# Antibody mutations against a cyanobacterial MpsC-domain protein, step by step

The target is the Na+-translocating membrane potential-generating system MpsC domain-containing protein from Cyanophyceae; the binder is an antibody Fv, with residues numbered sequentially along each chain as shown.

Target sequence: MSDNSEINTYPTAGQLERTLAQNIKALYREWFGSQPSQVDCHLLGNKIVILVKDVITPIEQLLLTTESFDLLVQIREVIDQVIRPKLQQLVEEISQVEVIKCLYNTALEYSYVGAILLLANPPTIRPTSKLGQNKD

Starting design: VH: QVQLKQSGPGLVQPSQSLSITCTVSGFSLTDYLIHWVRQSPGKGLEWLGVISTEGDTGYNTPFTSRLSINKDNSKSQVFFKMNSLQSNDTAIYYCARTYYSVNFPMDYWGQGTLVTVSA VL: DILLTQSPVILSVSPGERVSFSCRASQSVSIGLHWYQQRTNGSPRLLIKYRNRLESGIPSRFSGSGSGTDFTLSINSVESEDIADYYCQQTQSQVLTFGAGTKLELK

Modelled complex:
Amino acid sequence: MSDNSEINTYPTAGQLERTLAQNIKALYREWFGSQPSQVDCHLLGNKIVILVKDVITPIEQLLLTTESFDLLVQIREVIDQVIRPKLQQLVEEISQVEVIKCLYNTALEYSYVGAILLLANPPTIRPTSKLGQNKD
Amino acid sequence: QVQLKQSGPGLVQPSQSLSITCTVSGFSLTDYLIHWVRQSPGKGLEWLGVISTEGDTGYNTPFTSRLSINKDNSKSQVFFKMNSLQSNDTAIYYCARTYYSVNFPMDYWGQGTLVTVSA
Amino acid sequence: DILLTQSPVILSVSPGERVSFSCRASQSVSIGLHWYQQRTNGSPRLLIKYRNRLESGIPSRFSGSGSGTDFTLSINSVESEDIADYYCQQTQSQVLTFGAGTKLELK
């Protein structure tokens, strides 16, 4: 073991992104009884980009089948009011940095949420291997 | 149900080694880090070191020369060894877990192992 | 290392009173400040994570606040089961540190 004072127990960027995605799926299951089909998280310096696909909840699917579109919009607004602060909370926990701003938008017609979270600082991560991912 | 159970000796002679095993259940050592913390009247709660999900270790600076943490994921066990104990090493020794990263809080702790180093 | 200074050393209160515990860091710990309860002969128990987030299973009378260097744990109506020592902990640095604790006792 080296006498190096650096502790190499911090996550990589990939570990951060995967853990955040897993916890976002769990958040949807816990609060709404279903999970998105895909969650993509990308750490870009002091920003985290989050893309969530198939965000329509079971109750919203019911409202679509009855063509209750005014109520659907109202329910989505409430869902987003619940999800946005919880998403910010997860990002802060997983990144260990305060979120300064959360840009959040739902494209309901595509069953899609996009968010960009501006962080106070870049998260502390360990570098990945210098070897390329596409080596044969 | 999450549990961390500690074993190990209670009375240690000066300059001897201390070994404590933390056996975990209800979670995987591939998802959680295990920290070691001791508590004494003179220094309170003092972080000693950690073993990561991937088996990397980090030690608090005063302990780097005499502390060794290892684990066996398949047995759900973490092994704490500290050499060259002196009387000021008398403390309660805890293992505690954190999810994902060293920056997470310690949500579950072992019951503690009282270690007395005779004067 | 980041020094955490807790005050007061002892809090004596009557049941039902509001009480606050102070923790001051020697440098910014961002969101990485957590609170633990330790009852006599018990292990530390996580109460508040990331300054102000209540851990699952902890009564809602507990709350946390603060940022940067100054942090507060509060109990809005103390109960007899709250008799314990309370510790803050920082996880911002690679070397984790704890405060010296505040003892809560009933009058």
């Amino acid at each position: 073991m080296s006498d190096n004072s650096e502790i190499n127990t911090y996550p990589t960027a990939g570990q951060l992104e995967r853990t955040l995605a897993q916890n976002i799926k769990a958040l949807y299951r816990e609060w709404f009884g279903s999970q998105p089909s895909q969650v993509d998280c990308h750490l870009l310096g002091n920003k985290i980009v989050i893309l969530v696909k198939d965000v329509i909840t079971p109750i919203e699917q019911l409202l679509l089948t009855t063509e209750s579109f005014d109520l659907l919009v109202q329910i989505r607004e409430v869902i987003d009011q619940v999800i946005r602060p919880k998403l910010q909370q997860l990002v802060e926990e997983i990144s260990q940095v305060e979120v300064i701003k959360c840009l959040y938008n739902t494209a309901l017609e595509y069953s899609y949420v996009g968010a960009i979270l501006l962080l106070a600082n870049p998260p502390t991560i360990r570098p990945t291997s210098k070897l390329g991912q596409n080596k044969d | 149900q999450v549990q961390l159970k500690q074993s190990g000796p209670g009375l240690v002679q000066p300059s001897q080694s201390l070994s404590i095993t933390c056996t975990v259940s209800g979670f995987s050592l591939t998802d959680y880090l295990i920290h070691w913390v001791r508590q004494s009247p003179g220094k309170g709660l003092e972080w000693l070191g950690v073993i990561s999900t991937e088996g990397d270790t980090g030690y608090n600076t005063p302990f780097t020369s005499r502390l060794s943490i290892n684990k066996d994921n398949s047995k759900s066990q973490v092994f704490f060894k500290m050499n060259s104990l002196q009387s000021n090493d008398t403390a309660i020794y805890y293992c505690a877990r954190t999810y994902y990263s060293v920056n997470f809080p310690m949500d579950y702790w072992g019951q503690g192992t009282l270690v007395t180093v005779s004067a | 290392d980041i020094l955490l200074t807790q005050s007061p050393v002892i809090l004596s209160v009557s049941p039902g009173e509001r009480v606050s515990f102070s923790c001051r860091a020697s440098q910014s710990v961002s969101i990485g400040l957590h609170w633990y309860q330790q009852r006599t002969n018990g292990s530390p128990r996580l109460l508040i994570k990331y300054r102000n987030r209540l851990e699952s299973g902890i009564p809602s009378r507990f709350s946390g606040s603060g940022s940067g260097t100054d942090f507060t744990l509060s109990i809005n109506s103390v109960e007899s089961e709250d008799i314990a020592d309370y510790y803050c902990q920082q996880t911002q640095s690679q070397v984790l540190t704890f405060g010296a604790g505040t003892k809560l006792e009933l009058k």

All structures here are computed, and so is every verdict on binding, which rests on how a structure prediction model rated the interface; nothing was measured.

## 1. Heavy positions 99 and 104

The heavy Y to I at position 99 plus heavy F to R at position 104 variant shows poorer predicted binding, so the starting design stays the best design so far. Both residues sit in CDR-H3. Y99 packs against target T19 and hydrogen-bonds to N23, while F104 packs on E93 and I94. The model gives no reliable placement for the replacements. One likely factor is that isoleucine cannot replace tyrosine's hydrogen bond.

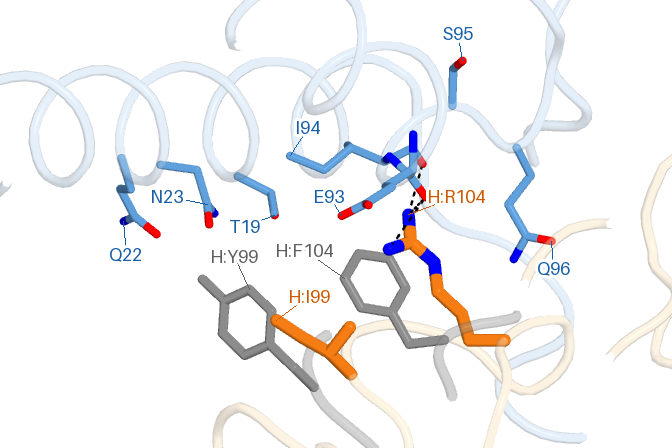
Heavy Y to I at position 99 and F to R at position 104, old side chains in gray and new ones in orange, near target T19, N23, E93 and I94 in blue. Only one of the repeated predictions is pictured each time, with dashes for its possible hydrogen bonds; the text follows the consensus of the predictions, so the two can differ.

## 2. Heavy positions 99 and 101

Following heavy Y to L at position 99 and heavy S to T at position 101, the binder–target complex shows impaired predicted binding. The starting design is kept. Y99 again has its contacts with T19 and N23 at stake, whereas S101, also in CDR-H3, only grazes P11. The variant's pose is too uncertain to read new contacts. Leucine, like isoleucine, has no group to hydrogen-bond with N23, which may contribute.

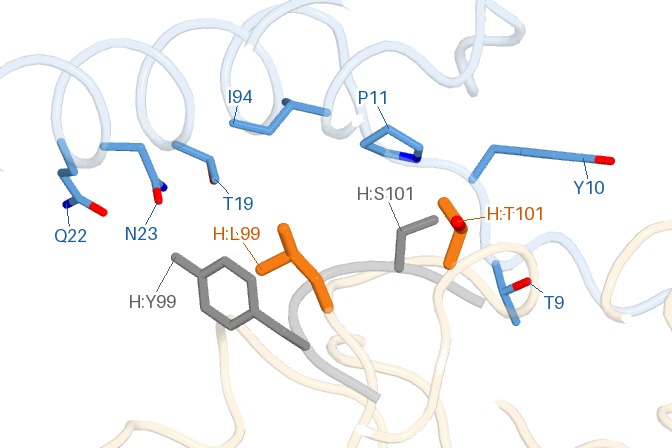
Heavy Y to L at position 99 and S to T at position 101, with target P11, T19 and N23 among the residues drawn.

## 3. Heavy position 101 and light position 30

Consider heavy S to L at position 101 with light S to L at position 30. Relative to the best design so far, the predicted affinity of this binder for the target is lowered, and the starting design still stands. Heavy S101 lightly touches P11, and light S30, in CDR-L1, lightly touches Q96. The model does not settle on a dependable position for either leucine. With so little contact to lose, the contacts do not explain the drop.

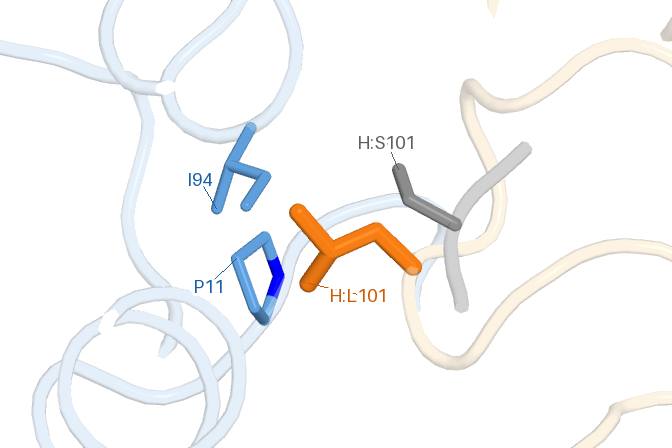
Heavy S to L at position 101, beside target P11 and I94.

## 4. Heavy positions 104 and 105, light position 94

The variant with heavy F to K at position 104, heavy P to V at position 105 and light Q to N at position 94 shows much better predicted binding and becomes the best design so far. F104 had packed on E93 and I94; K104 instead packs on and hydrogen-bonds to T9. Position 105 has no steady target contact before or after. In CDR-L3, Q94 had only packed on Y10, while N94 adds N8 and several hydrogen bonds around T9 and Y10.

The whole pose shifts too. Heavy Y100 gains N23 and L90 but leaves P11, heavy W47 reaches T9, Y99 leaves T19, and E54 loses its salt bridge with R126. The polar side chains probably suit the T9 region, but the three mutations cannot be separated.

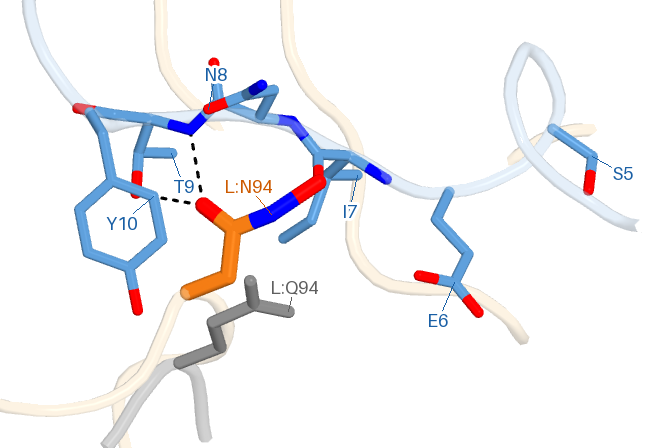
Light Q to N at position 94, near target N8, T9 and Y10.

## 5. Heavy position 100 and light position 50

Following heavy Y to E at position 100 and light Y to Q at position 50, the binder–target complex shows severely impaired predicted binding. The design from step 4 is kept. Heavy Y100, in CDR-H3, packs on N23, L90, E93 and I94 and hydrogen-bonds to E93. Light Y50, in CDR-L2, packs on E93 and hydrogen-bonds to its backbone. The new side chains have no trustworthy placement, but a glutamate at heavy 100 would probably be repelled by E93.

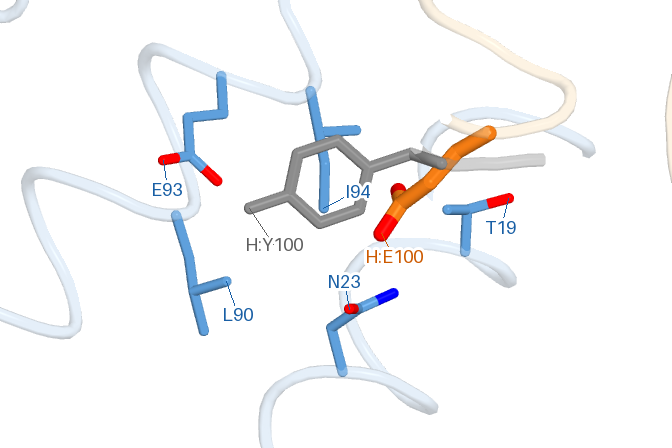
Heavy Y to E at position 100, near target N23, L90, E93 and I94.

## 6. Heavy position 100 and light position 51

Consider heavy Y to L at position 100 with light R to T at position 51. Relative to the best design so far, the predicted affinity of this binder for the target is lowered, so step 4 still leads. L100 keeps its packing on E93 and I94 but loses N23, L90 and the hydrogen bond to E93. Light T51 loses R51's salt bridge with E98, and light K49 loses its own with E93. Heavy V102 picks up I94. Uncharged threonine cannot form a salt bridge, a likely part of the cost.

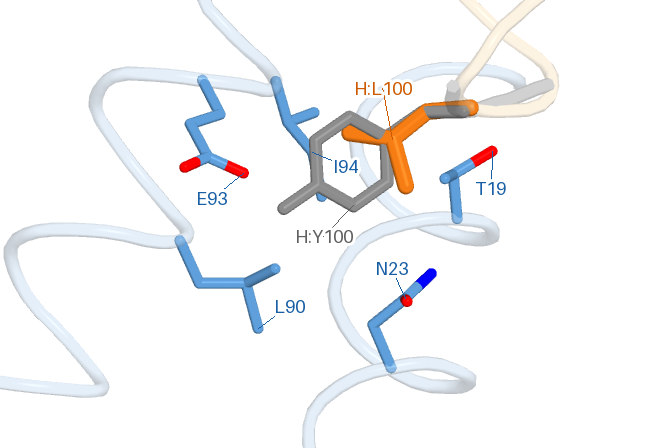
Heavy Y to L at position 100, near target N23, L90, E93 and I94.

## 7. Heavy position 102 and light position 31

The heavy V to N at position 102 plus light I to H at position 31 variant shows much poorer predicted binding. The step 4 design remains in place. Heavy V102, in CDR-H3, packs on P11, Q15 and T19; light I31, in CDR-L1, packs on E92 and Q96. No clear pose emerges for the variant. Both mutations swap a greasy side chain for a more polar one, which probably weakens the packing, though either could be responsible.

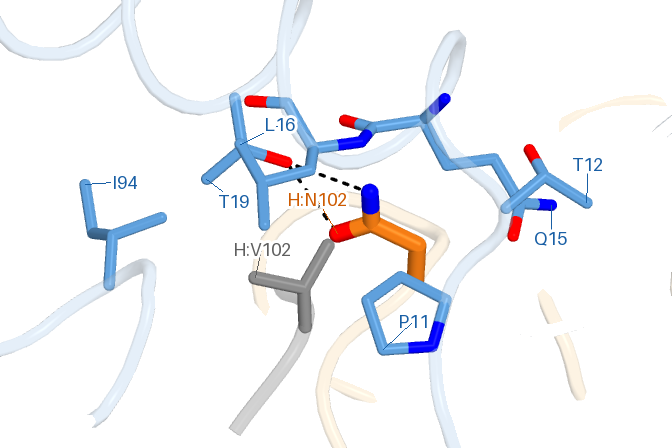
Heavy V to N at position 102, near target P11, Q15 and T19.

## 8. Heavy position 100, light positions 30 and 91

Following heavy Y to V at position 100, light S to N at position 30 and light T to I at position 91, the binder–target complex shows severely impaired predicted binding. Step 4 is still the best design so far. Y100 has the same packing and hydrogen bond to lose as before. Light T91, in CDR-L3, hydrogen-bonds to Q96 through both backbone and side chain, while S30 just brushes Q96. The variant's contacts cannot be read with confidence. Valine lacks both tyrosine's ring and its hydroxyl, a plausible part of the loss.

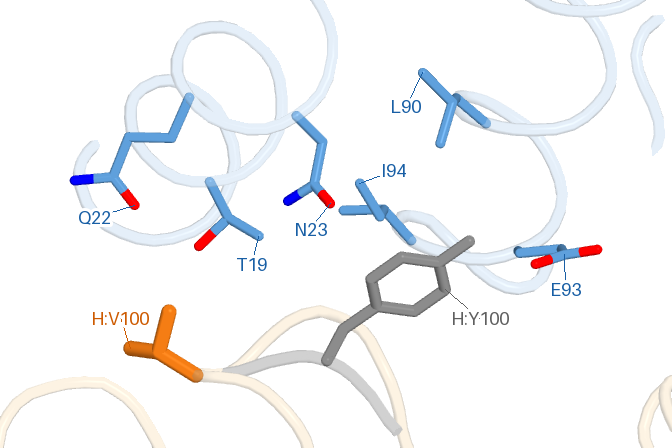
Heavy Y to V at position 100, laid onto the earlier design's pose, near target N23, L90, E93 and I94.

## 9. Heavy positions 52 and 104

Consider heavy S to W at position 52 with heavy K to R at position 104. Relative to the best design so far, the predicted affinity of this binder for the target is raised, and this design takes over. S52, in CDR-H2, made no steady target contact; W52 packs on T9, Y10, P11 and Q15. K104 had held T9, whereas R104 hydrogen-bonds to the backbone of I94 and packs on Q96.

Heavy N103 now packs on T9 and light S30 hydrogen-bonds to the backbone of Q96, while light Q92 loses a backbone hydrogen bond to Y10. Tryptophan's large surface probably helps, but the pair was made together.

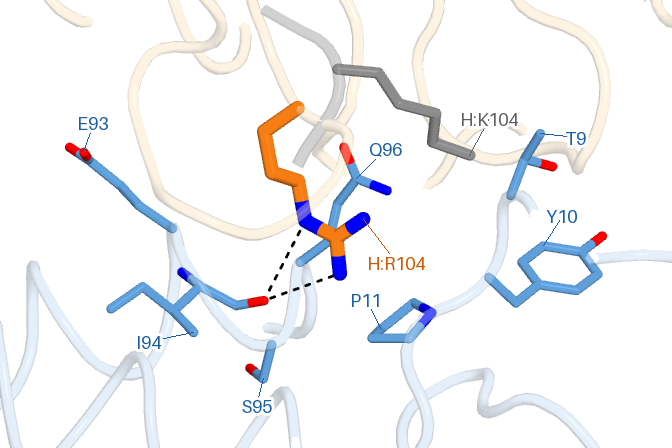
Heavy K to R at position 104, near target T9, I94 and Q96.

## 10. Heavy position 100 and light position 91

The heavy Y to T at position 100 plus light T to Y at position 91 variant shows much poorer predicted binding, so the step 9 design stays. Y100 still packs on N23, L90, E93 and I94 and hydrogen-bonds to E93; T91 still pairs with Q96. The model offers no firm position for the new residues. Threonine keeps a hydroxyl but has no aromatic ring, so lost packing is a reasonable suspect.

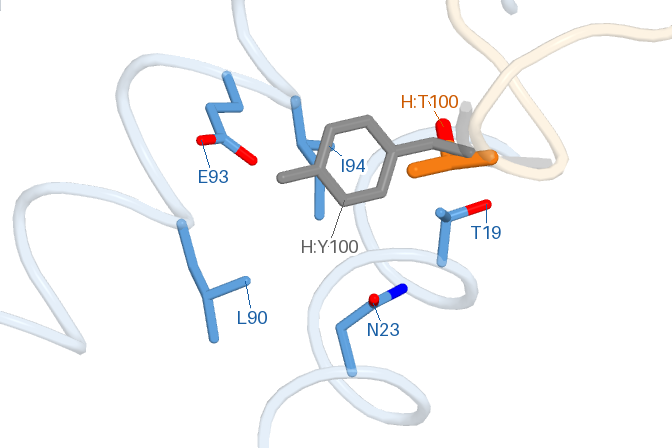
Heavy Y to T at position 100, near target N23, L90, E93 and I94.

## 11. Heavy position 53 and light position 31

Following heavy T to S at position 53 and light I to P at position 31, the binder–target complex shows impaired predicted binding. Step 9 is kept. Position 53, in CDR-H2, has no steady target contact either way. P31 still packs on Q96, V97 and E98 but drops E92. Elsewhere, heavy R104 loses I94 and Q96, and N103 loses T9, while W52 and D56 reach R126 and E54 packs on Q15. The losses presumably outweigh the gains.

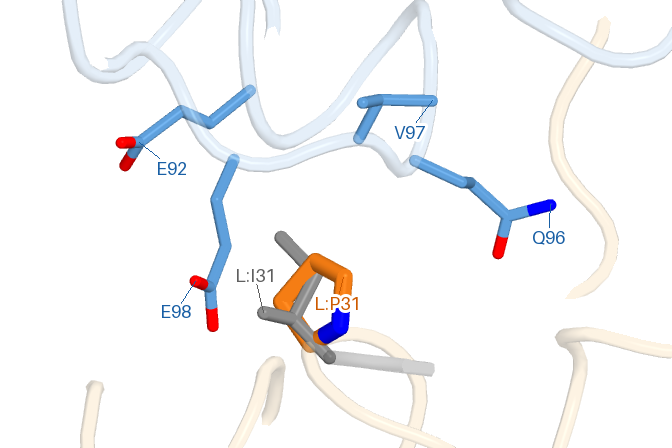
Light I to P at position 31, near target E92, Q96, V97 and E98.

## 12. Heavy positions 52 and 102, light position 93

Consider heavy W to Q at position 52, heavy V to L at position 102 and light S to Y at position 93. Relative to the best design so far, the predicted affinity of this binder for the target is strongly lowered, leaving step 9 in front. W52 packs on T9, Y10, P11 and Q15, V102 on P11 and T19, and light S93 barely meets Y10. The variant has no well-defined pose. Glutamine offers no aromatic surface to replace tryptophan's, a likely contributor among three changes.

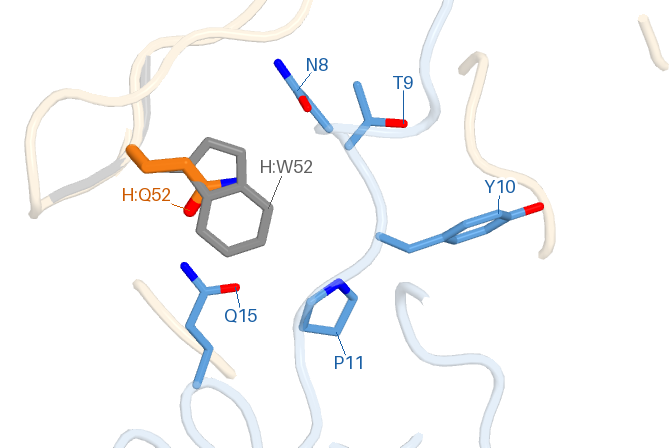
Heavy W to Q at position 52, laid onto the earlier design's pose, near target T9, Y10, P11 and Q15.

## 13. Heavy position 102, light positions 30 and 50

The variant with heavy V to L at position 102, light S to I at position 30 and light Y to H at position 50 shows much poorer predicted binding. The step 9 design holds. V102 packs on P11 and T19, S30 hydrogen-bonds to the backbone of Q96, and Y50 packs on E93 and hydrogen-bonds to its backbone. The replacements' positions are unclear. Isoleucine cannot make S30's hydrogen bond, which may account for some of the loss.

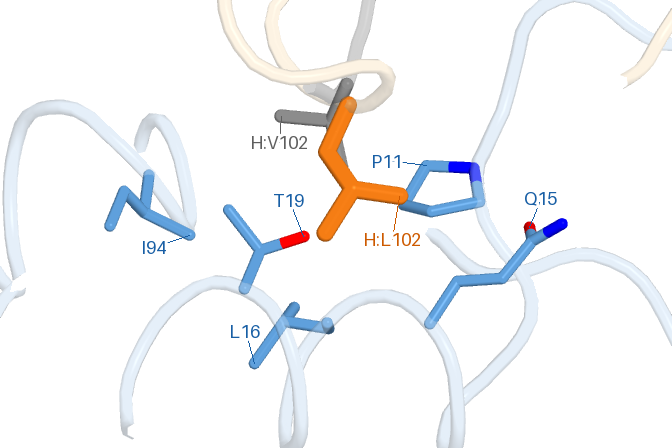
Heavy V to L at position 102, near target P11 and T19.

## 14. Light positions 50 and 94

Following light Y to R at position 50 and light N to I at position 94, the binder–target complex shows severely impaired predicted binding. Step 9 remains the best design so far. Y50 has its contacts with E93 to lose. N94 packs on Y10, and both its side chain and its backbone hydrogen-bond around T9 and Y10. The model is unsure where the variant sits. Isoleucine's side chain cannot hydrogen-bond, probably a poor match for T9.

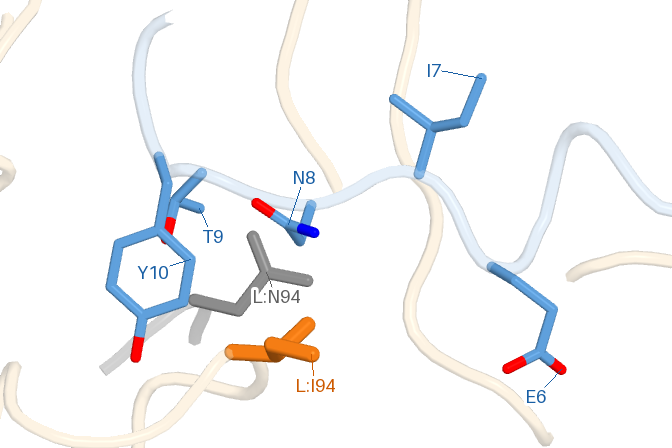
Light N to I at position 94, near target T9 and Y10.

## 15. Heavy position 99 and light position 94

Consider heavy Y to I at position 99 with light N to Q at position 94. Relative to the best design so far, the predicted affinity of this binder for the target is raised, and this design becomes the one to beat. In the current pose Y99 only skims E93, and I99 does the same. Light Q94 keeps its packing on Y10 and its backbone hydrogen bond to T9. It gives up the other bonds to T9 and Y10, and its side chain hydrogen-bonds to the backbone of I7 instead. Glutamine's extra length may allow that reach, but the contacts do not show which mutation helps.

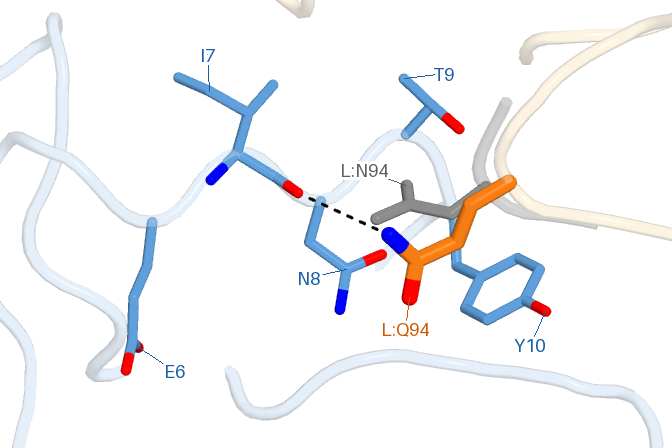
Light N to Q at position 94, near target I7, T9 and Y10.

## 16. Heavy position 100 and light position 30

The heavy Y to L at position 100 plus light S to G at position 30 variant shows much poorer predicted binding, so step 15 is retained. L100 packs only on I94, losing N23, L90 and E93, and G30 loses S30's faint touch on Q96. Heavy N103 and R104 also lose hydrogen bonds to the backbones of T9 and I94, and light I31 leaves E98. New contacts from W52, E54 and V102 do not compensate. Leucine lacks tyrosine's ring and hydroxyl, which fits the lost contacts.

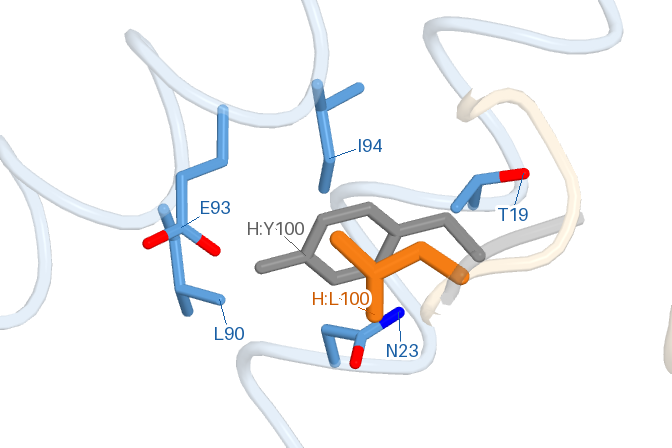
Heavy Y to L at position 100, near target N23, L90, E93 and I94.

## 17. Heavy positions 31 and 55, light position 50

Following heavy D to E at position 31, heavy G to L at position 55 and light Y to R at position 50, the binder–target complex shows severely impaired predicted binding. The step 15 design is kept. E31 just reaches Q22, and L55 touches nothing steadily. R50 still packs on E93 and gains a salt bridge with it. Meanwhile, R104 trades I94 and Q96 for T9 and Y10, and N103 switches from the backbone of T9 to that of E93. A favorable charge pair sits oddly with so large a drop, and the contacts do not fully explain it.

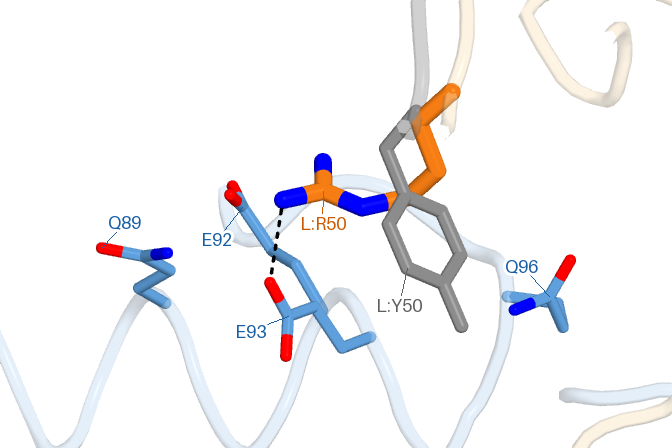
Light Y to R at position 50, near target E93 and its neighbors Q89, E92 and Q96.

## The best design overall

The design from step 15 finishes first, with far better predicted binding than the start. Its net changes are all in the heavy chain: S to W at position 52, Y to I at 99, F to R at 104 and P to V at 105. Light position 94 is back to its original glutamine.

Final design: VH: QVQLKQSGPGLVQPSQSLSITCTVSGFSLTDYLIHWVRQSPGKGLEWLGVIWTEGDTGYNTPFTSRLSINKDNSKSQVFFKMNSLQSNDTAIYYCARTIYSVNRVMDYWGQGTLVTVSA VL: DILLTQSPVILSVSPGERVSFSCRASQSVSIGLHWYQQRTNGSPRLLIKYRNRLESGIPSRFSGSGSGTDFTLSINSVESEDIADYYCQQTQSQVLTFGAGTKLELK

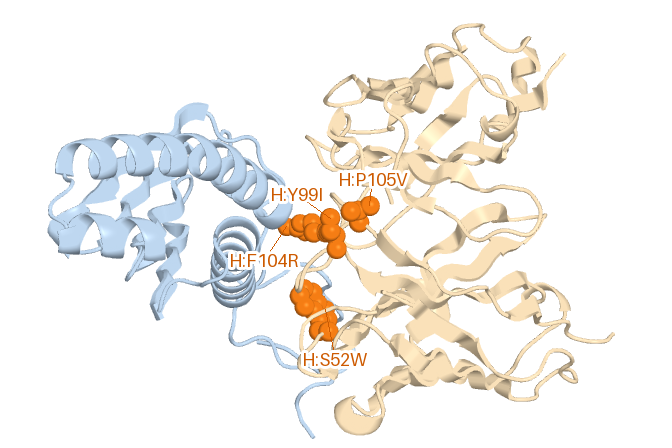
The whole final complex, target in pale blue and binder in pale orange, with the side chains that differ from the start as orange spheres.

## What this target wants from a binder

The predictions favor a tyrosine at heavy 100, set among N23, L90, E93 and I94. Glutamate, leucine, valine and threonine all fare worse there, always alongside another mutation. Heavy 102 seems to want a compact, greasy valine against P11 and T19; asparagine and leucine both appear only in losing combinations. At heavy 52, a broad aromatic such as tryptophan looks useful over T9 to Q15.

The acidic stretch E92, E93 and E98 suits the light chain's basic K49, R51 and R53. Positive charge is not a cure-all, though: arginine at light 50 loses twice, and tyrosine is the safer choice there. Light 94 favors a polar amide, asparagine or glutamine, over isoleucine. Light T91 and I31 are best left alone on present evidence.

Context matters as well. Isoleucine at heavy 99 and arginine at heavy 104 lose together in the original pose, yet both belong to the final design after the pose has shifted. Since every step combines mutations, these are leanings of the model, not isolated effects.